Mutating a nanobody against a Pseudomonas cupin protein

The target, an (S)-ureidoglycine aminohydrolase cupin domain-containing protein from Pseudomonas: MRKSAPNFAPRYTFTSPTPVGQPLGEPVALTRTAAHRPLADGNGVTGIWECTPGRFRRQVEQAEYSYIVSGEGRFTPDEGQAVEFRAGDALYFAAATQGTWDIRQTVRKTYLIFD

The starting binder, a 126-residue nanobody: QVQLVESGGGLVQAGGSLRLSCAVSGRISSVYSVGWFRQAPGKEREFVAGISWRVDLTYVADSAKGRFTISRDNAKNSVYLQMDSLKPEDTALYYCAARTQYAYDFWNSEDLYDYWGQGTQVTVSS

Structure prediction before any mutation:
């Protein structure tokens, strides 16, 4: 019998924090990722994302389902209604979504990105 | 297994326009995006513009925004960089490159691009 539960072990190794690609003023948010890996079908990825406070542009190339582990903020799509979020919320982004993040408290989220 | 060939470079007067082309061949199904980068003498290579191969999404660097437009022609497997209102500061060797790996944020880092063309020279005279 294969053990399947320990894959959530607490020893994630995050990348070094880097500034977001298109900040909108100060503070400039920093992001890092951990546990980034391809999905079994090879057409997507999963991982953990952390982002410090700031406003910045975001483009979502593939569809994304995310769960907010901690933190809070707002995502305002270029088309559509702004969405406030906090720990415990799940977010879905359609492929080719563009918009603005406003991270108010450092966000940690898990993501599943797929075609 | 992806090949990229740039063309369309040349000498142009300040305020003029030029259109660069990038023909993409090989394992095109593995391509996520194509980007244009440029390197001026004595400077690091920098991102100019990128276009997704999978969805309708483009990104143009701040230095080129409003002046450069990126587009693609799926029938020809080609990507174009239309450069308008050119300035002497745009003088550089222009490369197209293909990204075959996922990028969580913007895909403007050269580290994300696995395959590169040889480059085409753009020279903008004052």
């Amino acid at each position: 019998m294969r053990k399947s539960a320990p894959n959530f072990a607490p020893r994630y190794t995050f990348t070094s924090p880097t500034p977001v690609g298109q900040p909108l003023g100060e503070p400039v948010a920093l992001t890092r990722t951990a546990a980034h890996r391809p999905l079994a079908d090879g057409n997507g990825v999963t991982g953990i994302w952390e982002c410090t406070p700031g406003r910045f542009r975001r483009q979502v190339e593939q569809a994304e389902y995310s769960y907010i582990v901690s933190g809070e903020g707002r995502f305002t799509p270029d088309e559509g209604q702004a969405v406030e979020f906090r720990a415990g919320d799940a977010l879905y982004f359609a492929a080719a979504t563009q918009g603005t993040w406003d991270i108010r408290q450092t966000v940690r989220k898990t993501y599943l990105i797929f075609d | 297994q992806v090949q990229l060939v740039e063309s369309g470079g040349g000498l142009v007067q300040a305020g003029g326009s030029l259109r660069l082309s990038c023909a993409v061949s090989g394992r095109i199904s593995s391509v996520y995006s194509v980007g244009w980068f440029r390197q001026a003498p004595g400077k690091e290579r920098e991102f100019v513009a990128g276009i997704s191969w999978r969805v309708d999404l483009t990104y143009v660097a701040d230095s080129a925004k409003g002046r450069f437009t990126i587009s693609r022609d799926n029938a020809k497997n080609s990507v174009y960089l239309q450069m308008d209102s050119l300035k002497p500061e745009d003088t550089a060797l222009y490369y197209c490159a293909a990204r075959t790996q996922y990028a969580y944020d913007f895909w403007n880092s050269e580290d994300l691009y696995d395959y590169w063309g040889q480059g085409t020279q753009v020279t903008v005279s004052s």

The site spans several target strands, which carry W49, R58, Q59, Y111 and I113, and neighbouring loops, which carry Q22, E61 and Q62. The nanobody meets it with CDR2 and CDR3. All structures and binding outcomes here are computed, not measured. Numbering is sequential along each chain, not by an antibody scheme. Every mutation is in the binder, and each design is compared with the parent, the best design so far.

1. In CDR3, Y104 lies against the target's W49, R58, Y111 and I113 and hydrogen-bonds to E64 and K109. Would Y104H be a predicted gain or loss for binding? Result: A gain, and this design becomes the parent. H104 gives up those two bonds but keeps W49, Y111 and a backbone bond to R58, and adds the target's T33. The binder's Y102 and D105 also gain contacts, so the smaller ring may let the whole loop settle better.

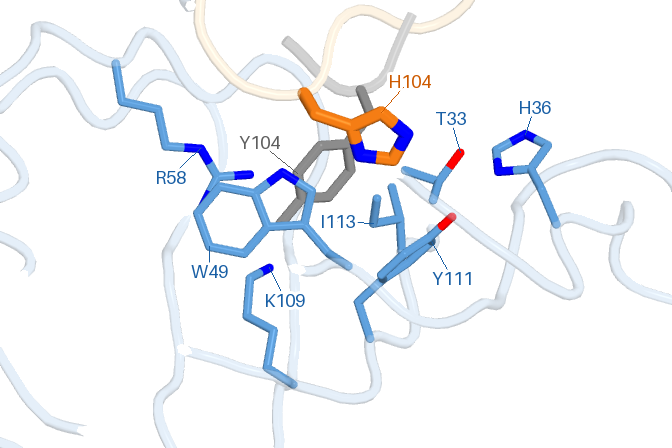
Y104H among the target's T33, W49, R58 and Y111, with the old side chain gray, the new one orange and target residues blue. Throughout, dashed lines are the polar contacts of just the one model drawn; the text goes by what most predictions agree on, which may be fewer bonds.

2. Y32, in CDR1, only grazes the target's E61 and Q62. Does Y32R lose or gain predicted affinity relative to the parent? Result: Neither, and the parent stays. R32 hydrogen-bonds to the target's Q62, but a bond at the rim probably earns little more than the bonds to water it replaces.

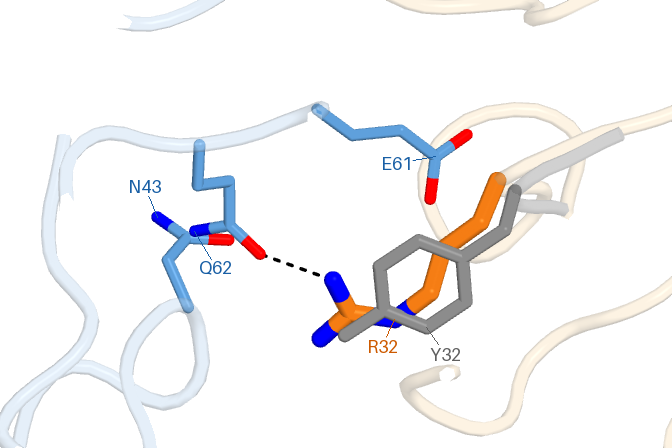
Y32R beside the target's N43, E61 and Q62.

3. D105, in CDR3, touches the target's V20 and F56 and hydrogen-bonds to the backbone at G21 and Q59. What is the impact of D105L on modelled binding strength? Result: It falls sharply. L105 touches only the target's T31, and both bonds are gone. Leucine is close to aspartate in shape but its side chain cannot hydrogen-bond, which suggests that polarity matters here.

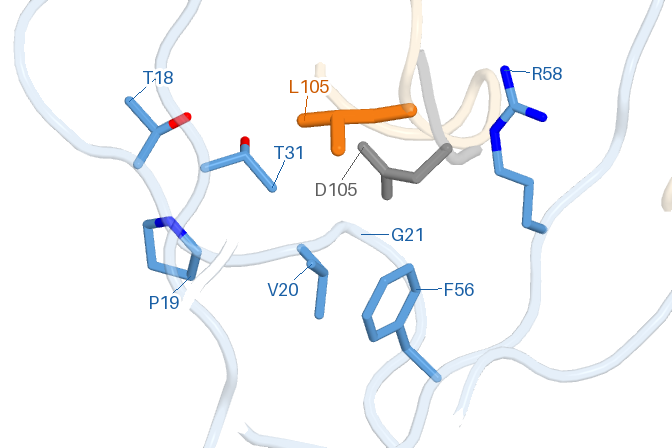
D105L near the target's V20, G21, T31 and F56.

4. Y102, in CDR3, hydrogen-bonds to the target's R58 and rests against I113. True or false: Y102D is predicted to bind less tightly than the parent? Result: True, by a wide margin. D102 touches the target's V45 but loses both earlier partners, and the binder's D105 loses its bond to G21. Placing a charge beside the hydrocarbon of V45 and I113 is probably costly.

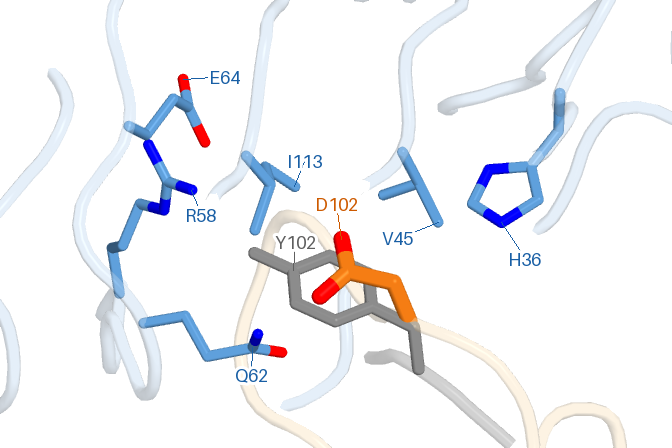
Y102D with the target's V45, R58 and I113.

5. Would D105S, at the aspartate that bonds to the target's G21 and Q59 backbone, be a gain or a loss for predicted binding? Result: A loss, though a milder one than with leucine. S105 only brushes the target's G21 and R58. Serine is polar, but seems too short to stand in for the carboxylate.

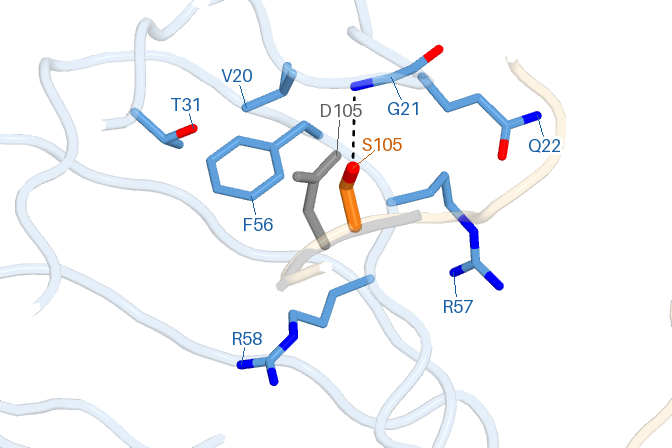
D105S near the target's V20, G21, F56 and R58.

6. H104 sits against the target's T33, W49 and Y111, while W107, also in CDR3, touches and hydrogen-bonds to Q59. Does H104R with W107Y lose or gain predicted affinity? Result: It loses affinity. R104 keeps the histidine's partners, and Y107 bonds to the target's Q59 backbone and reaches E61. However, the binder's D105 lets go of V20, G21 and F56. That disturbance may explain the loss, but this design cannot assign it to either mutation.

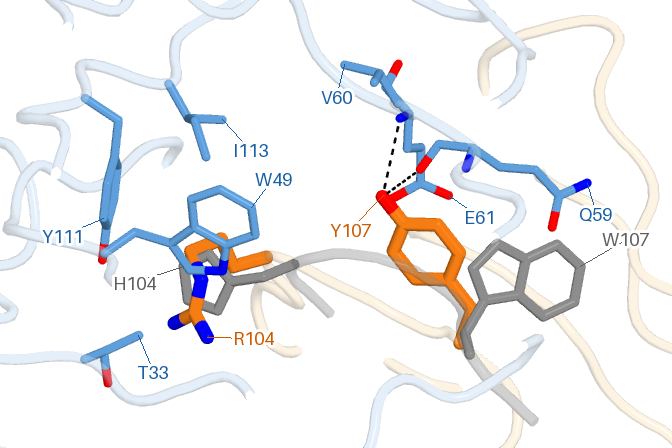
H104R and W107Y with the target's T33, W49, Q59, E61 and Y111.

7. R54, in CDR2, makes only glancing contact with the target's Q62 and D115, and D105 bonds to the target's backbone. How does R54Y with D105S affect computed binding strength? Result: It drops steeply, and the binder cannot be placed reliably on the target. D105S alone costs less, so R54Y probably adds harm, perhaps by removing a positive charge near the target's D115.

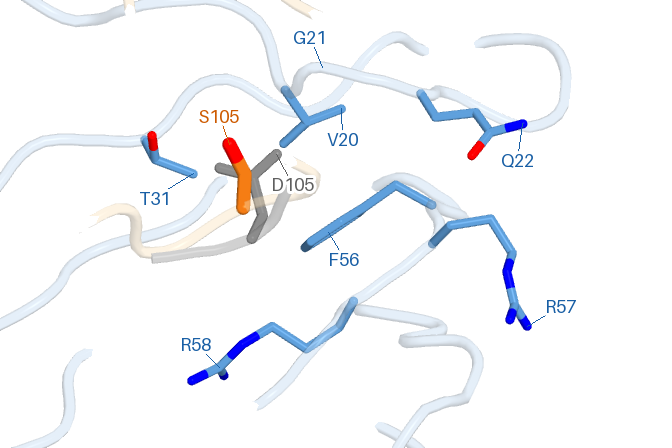
The D105S mutation of this pair, with the target's V20, G21, F56 and R58.

8. Y32 skims the target's E61 and Q62, and Y102 meets R58 and I113. True or false: Y32G with Y102F is expected to bind less tightly than the parent? Result: True. The binder repositions, and F102 spreads over the target's N43, G44, V45, Q62, I113, F114 and D115, while G32 hardly reaches E61. The binder's H104 loses its backbone bond to R58. Broader contact at one position may come at a cost to its neighbours, though the two mutations cannot be separated.

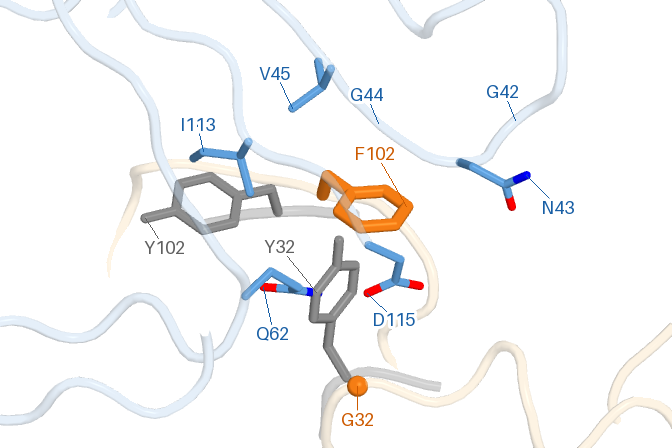
Y102F and Y32G, with the old binder overlaid on the new pose, near the target's N43, V45, Q62 and I113.

9. R99, in CDR3, forms a salt bridge with the target's E61. Would R99T be a gain or a loss in the model? Result: A loss. T99 makes no lasting contact with the target. The binder's S33 picks up a hydrogen bond to E61, but a neutral hydroxyl apparently cannot replace the charge pair.

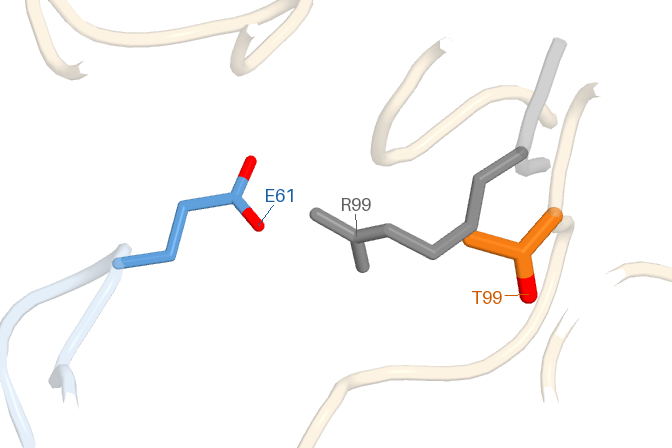
R99T and the target's E61.

10. L57, in CDR2, leans on the target's Q59 and Q98, and F106, in CDR3, covers Q22, R57, R58 and Q59. Does L57G with F106H lose or gain predicted affinity? Result: It loses affinity. G57 falls out of contact, and as the binder moves, H106 lands on the target's T18 and V20 and bonds to T31. Losing the leucine's support or relocating CDR3 could each be responsible.

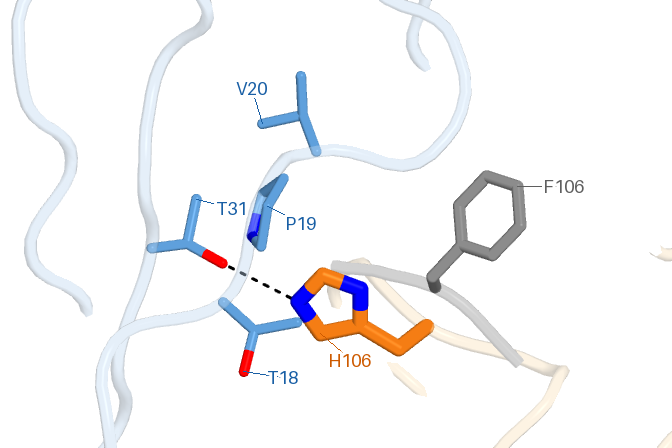
F106H, with the old binder overlaid on the new pose, near the target's T18, V20 and T31.

11. T58, in CDR2, scarcely reaches the target's Q59 in the parent. What does T58P do to expected binding strength? Result: It leaves it about the same, and the parent stays. P58 is just as peripheral, and the backbone here appears to tolerate proline's rigid ring.

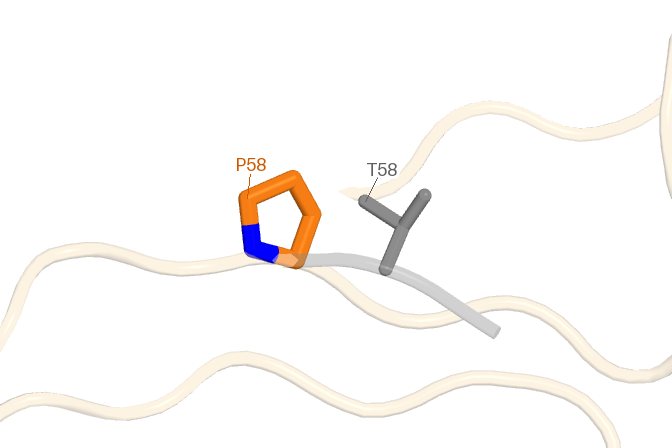
T58P, with no target residue close enough to be drawn.

12. True or false: D105Y, replacing the aspartate that lies by the target's V20 and F56 and bonds to G21, is predicted to bind less tightly than the parent? Result: True, and far less tightly. No dependable arrangement of the complex emerges, so there are no new contacts to read. With leucine and serine also losing, the position seems to need aspartate's combination of small size and charge.

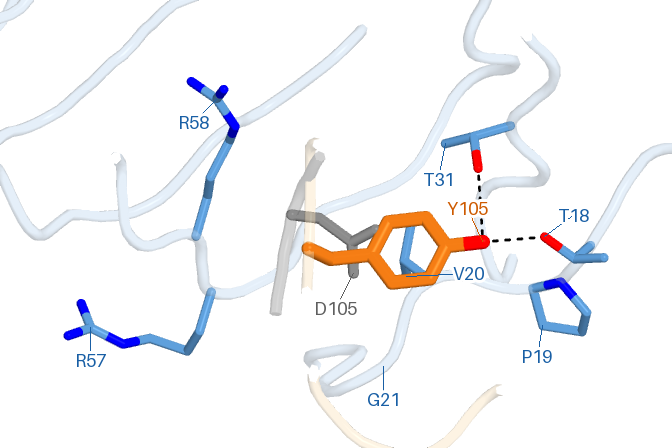
D105Y near the target's V20, G21, T31 and R58.

13. The ring of F106 lies across the target's Q22, R57, R58 and Q59. Would F106A be a gain or a loss for predicted binding? Result: Neither one, and the parent stays. A106 touches the target's G21 and Q22, and the binder's W107 gains contact with E61. The ring seems to contribute little despite its broad footprint. This hints that the loss in design 10 comes from L57G, or from histidine in particular at 106.

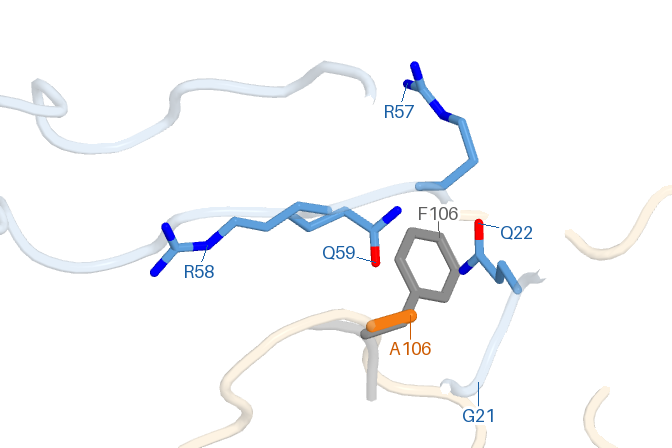
F106A with the target's G21, Q22, R57, R58 and Q59.

14. H104 touches the target's T33, W49 and Y111 and has a backbone bond to R58. Does H104R by itself lose or gain predicted affinity? Result: It loses affinity. R104 keeps the first three partners but brings its positive charge close to the target's R58, and the binder's D105 loses its backbone bond to Q59. Repulsion and extra length are plausible causes, and H104R may suffice to explain design 6.

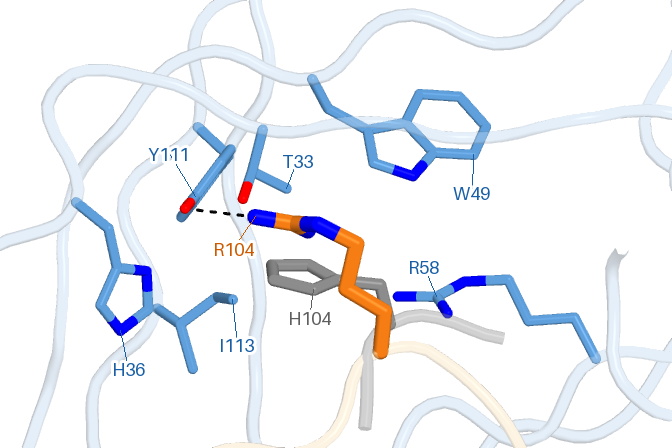
H104R among the target's T33, W49, R58 and Y111.

15. Y32 sits at the fringe of the target's E61 and Q62. What is the impact of Y32D on modelled binding strength? Result: It decreases greatly, and the model finds no trustworthy placement for the binder. Since arginine is tolerated here, the likely problem is a negative charge near the target's E61. Even a light contact can be sensitive to charge.

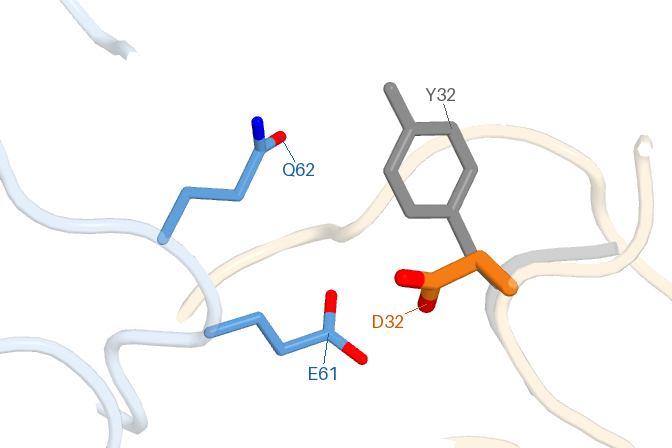
Y32D, overlaid on the parent's pose, beside the target's E61 and Q62.

16. Y102 bonds to the target's R58 and lies against I113. True or false: Y102I is predicted to bind less tightly than the parent? Result: False; it is predicted to bind more tightly and becomes the parent. The binder adjusts its position, and I102 nestles against the target's G44, V45 and I113, with a backbone bond to H36. The binder's D105 gives up its bond to G21, yet the design improves. A compact, branched hydrocarbon probably suits this nonpolar patch better than a ring or a charge.

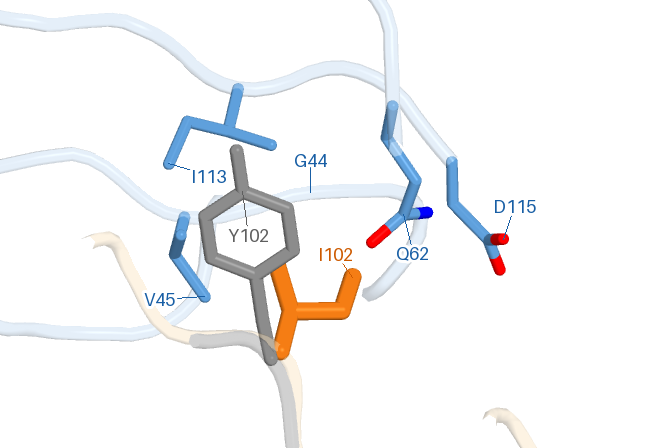
Y102I, with the old binder overlaid on the new pose, near the target's G44, V45 and I113.

17. N108, in CDR3, has no consistent contact with the target. Would N108D be a predicted gain or loss against the parent, which now carries Y104H and Y102I? Result: Neither one, and the parent stays. D108 also stays clear of the target, which is presumably why the added charge matters so little.

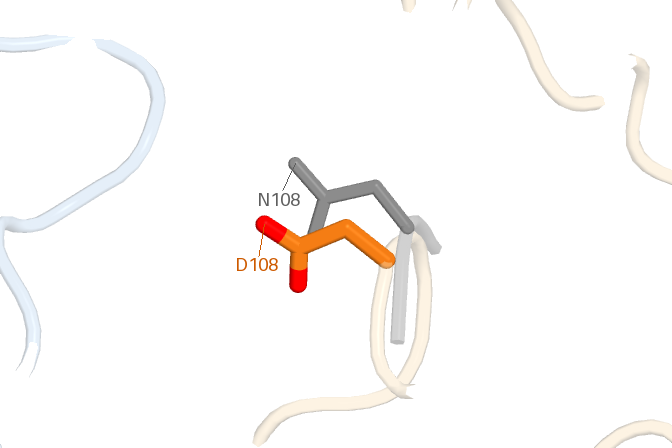
N108D, with no target residue near enough to be drawn.

18. In this parent, Y32 touches the target's Q62 and bonds to D115, while Y59, in CDR2, rests on Q22. Does Y32R with Y59R lose or gain predicted affinity? Result: It gains affinity, and both mutations are kept. R32 hydrogen-bonds to the target's Q62. R59 keeps the contact with the target's Q22 and adds hydrogen bonds to both Q22 and Q59, whose amides suit arginine's long, donor-rich side chain. Y32R is neutral on the earlier parent, which points toward Y59R, but neither is tested alone on this one.

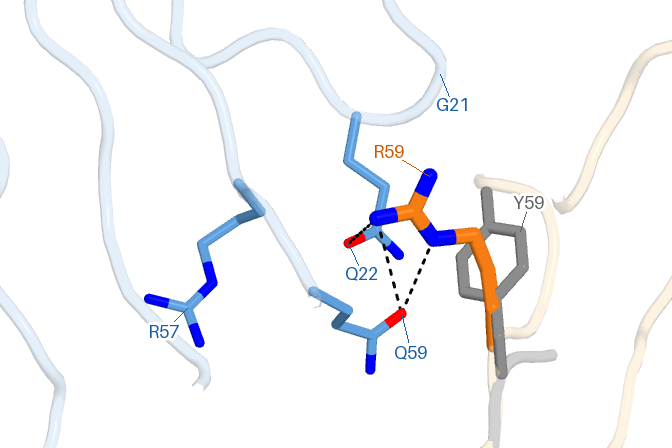
Y59R with the target's G21, Q22, R57 and Q59.

The best design overall is design 18, which carries Y32R, Y59R, Y102I and Y104H. It is predicted to bind far better than the starting nanobody, with a confidently modelled interface.

Its sequence: QVQLVESGGGLVQAGGSLRLSCAVSGRISSVRSVGWFRQAPGKEREFVAGISWRVDLTRVADSAKGRFTISRDNAKNSVYLQMDSLKPEDTALYYCAARTQIAHDFWNSEDLYDYWGQGTQVTVSS

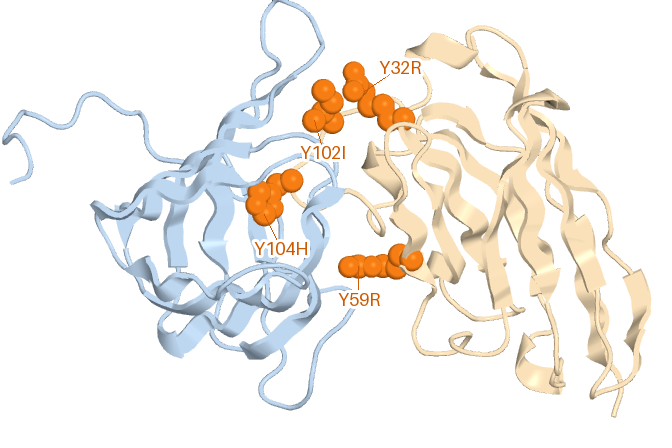
The whole final complex, with the target pale blue, the binder pale orange and the side chains that differ from the start as orange spheres.

What does this target want from a binder? The predictions favor an interface carried by CDR3. At 99 they favor arginine, paired with the target's E61, and at 102 a branched nonpolar side chain against V45 and I113. At 104 they favor histidine, which in the final model fits against the target's W49 and Y111 and bonds to W49, R58 and K109. At 105 they favor aspartate over every replacement tried, and it ends up bonded to the target's T31 and W49.

CDR2 supports this core, with V55 and L57 against the target's E61 and A96. The predictions also favor arginines at binder positions 32 and 59, taken together, facing the target's glutamines. Positions 58, 106 and 108 each tolerate the single mutation tried. The changes to avoid are a negative charge at 32 or 102, arginine at 104 beside the target's R58, and loss of R99 or D105. Removing R54 or L57 also looks risky, though each is changed only alongside another mutation.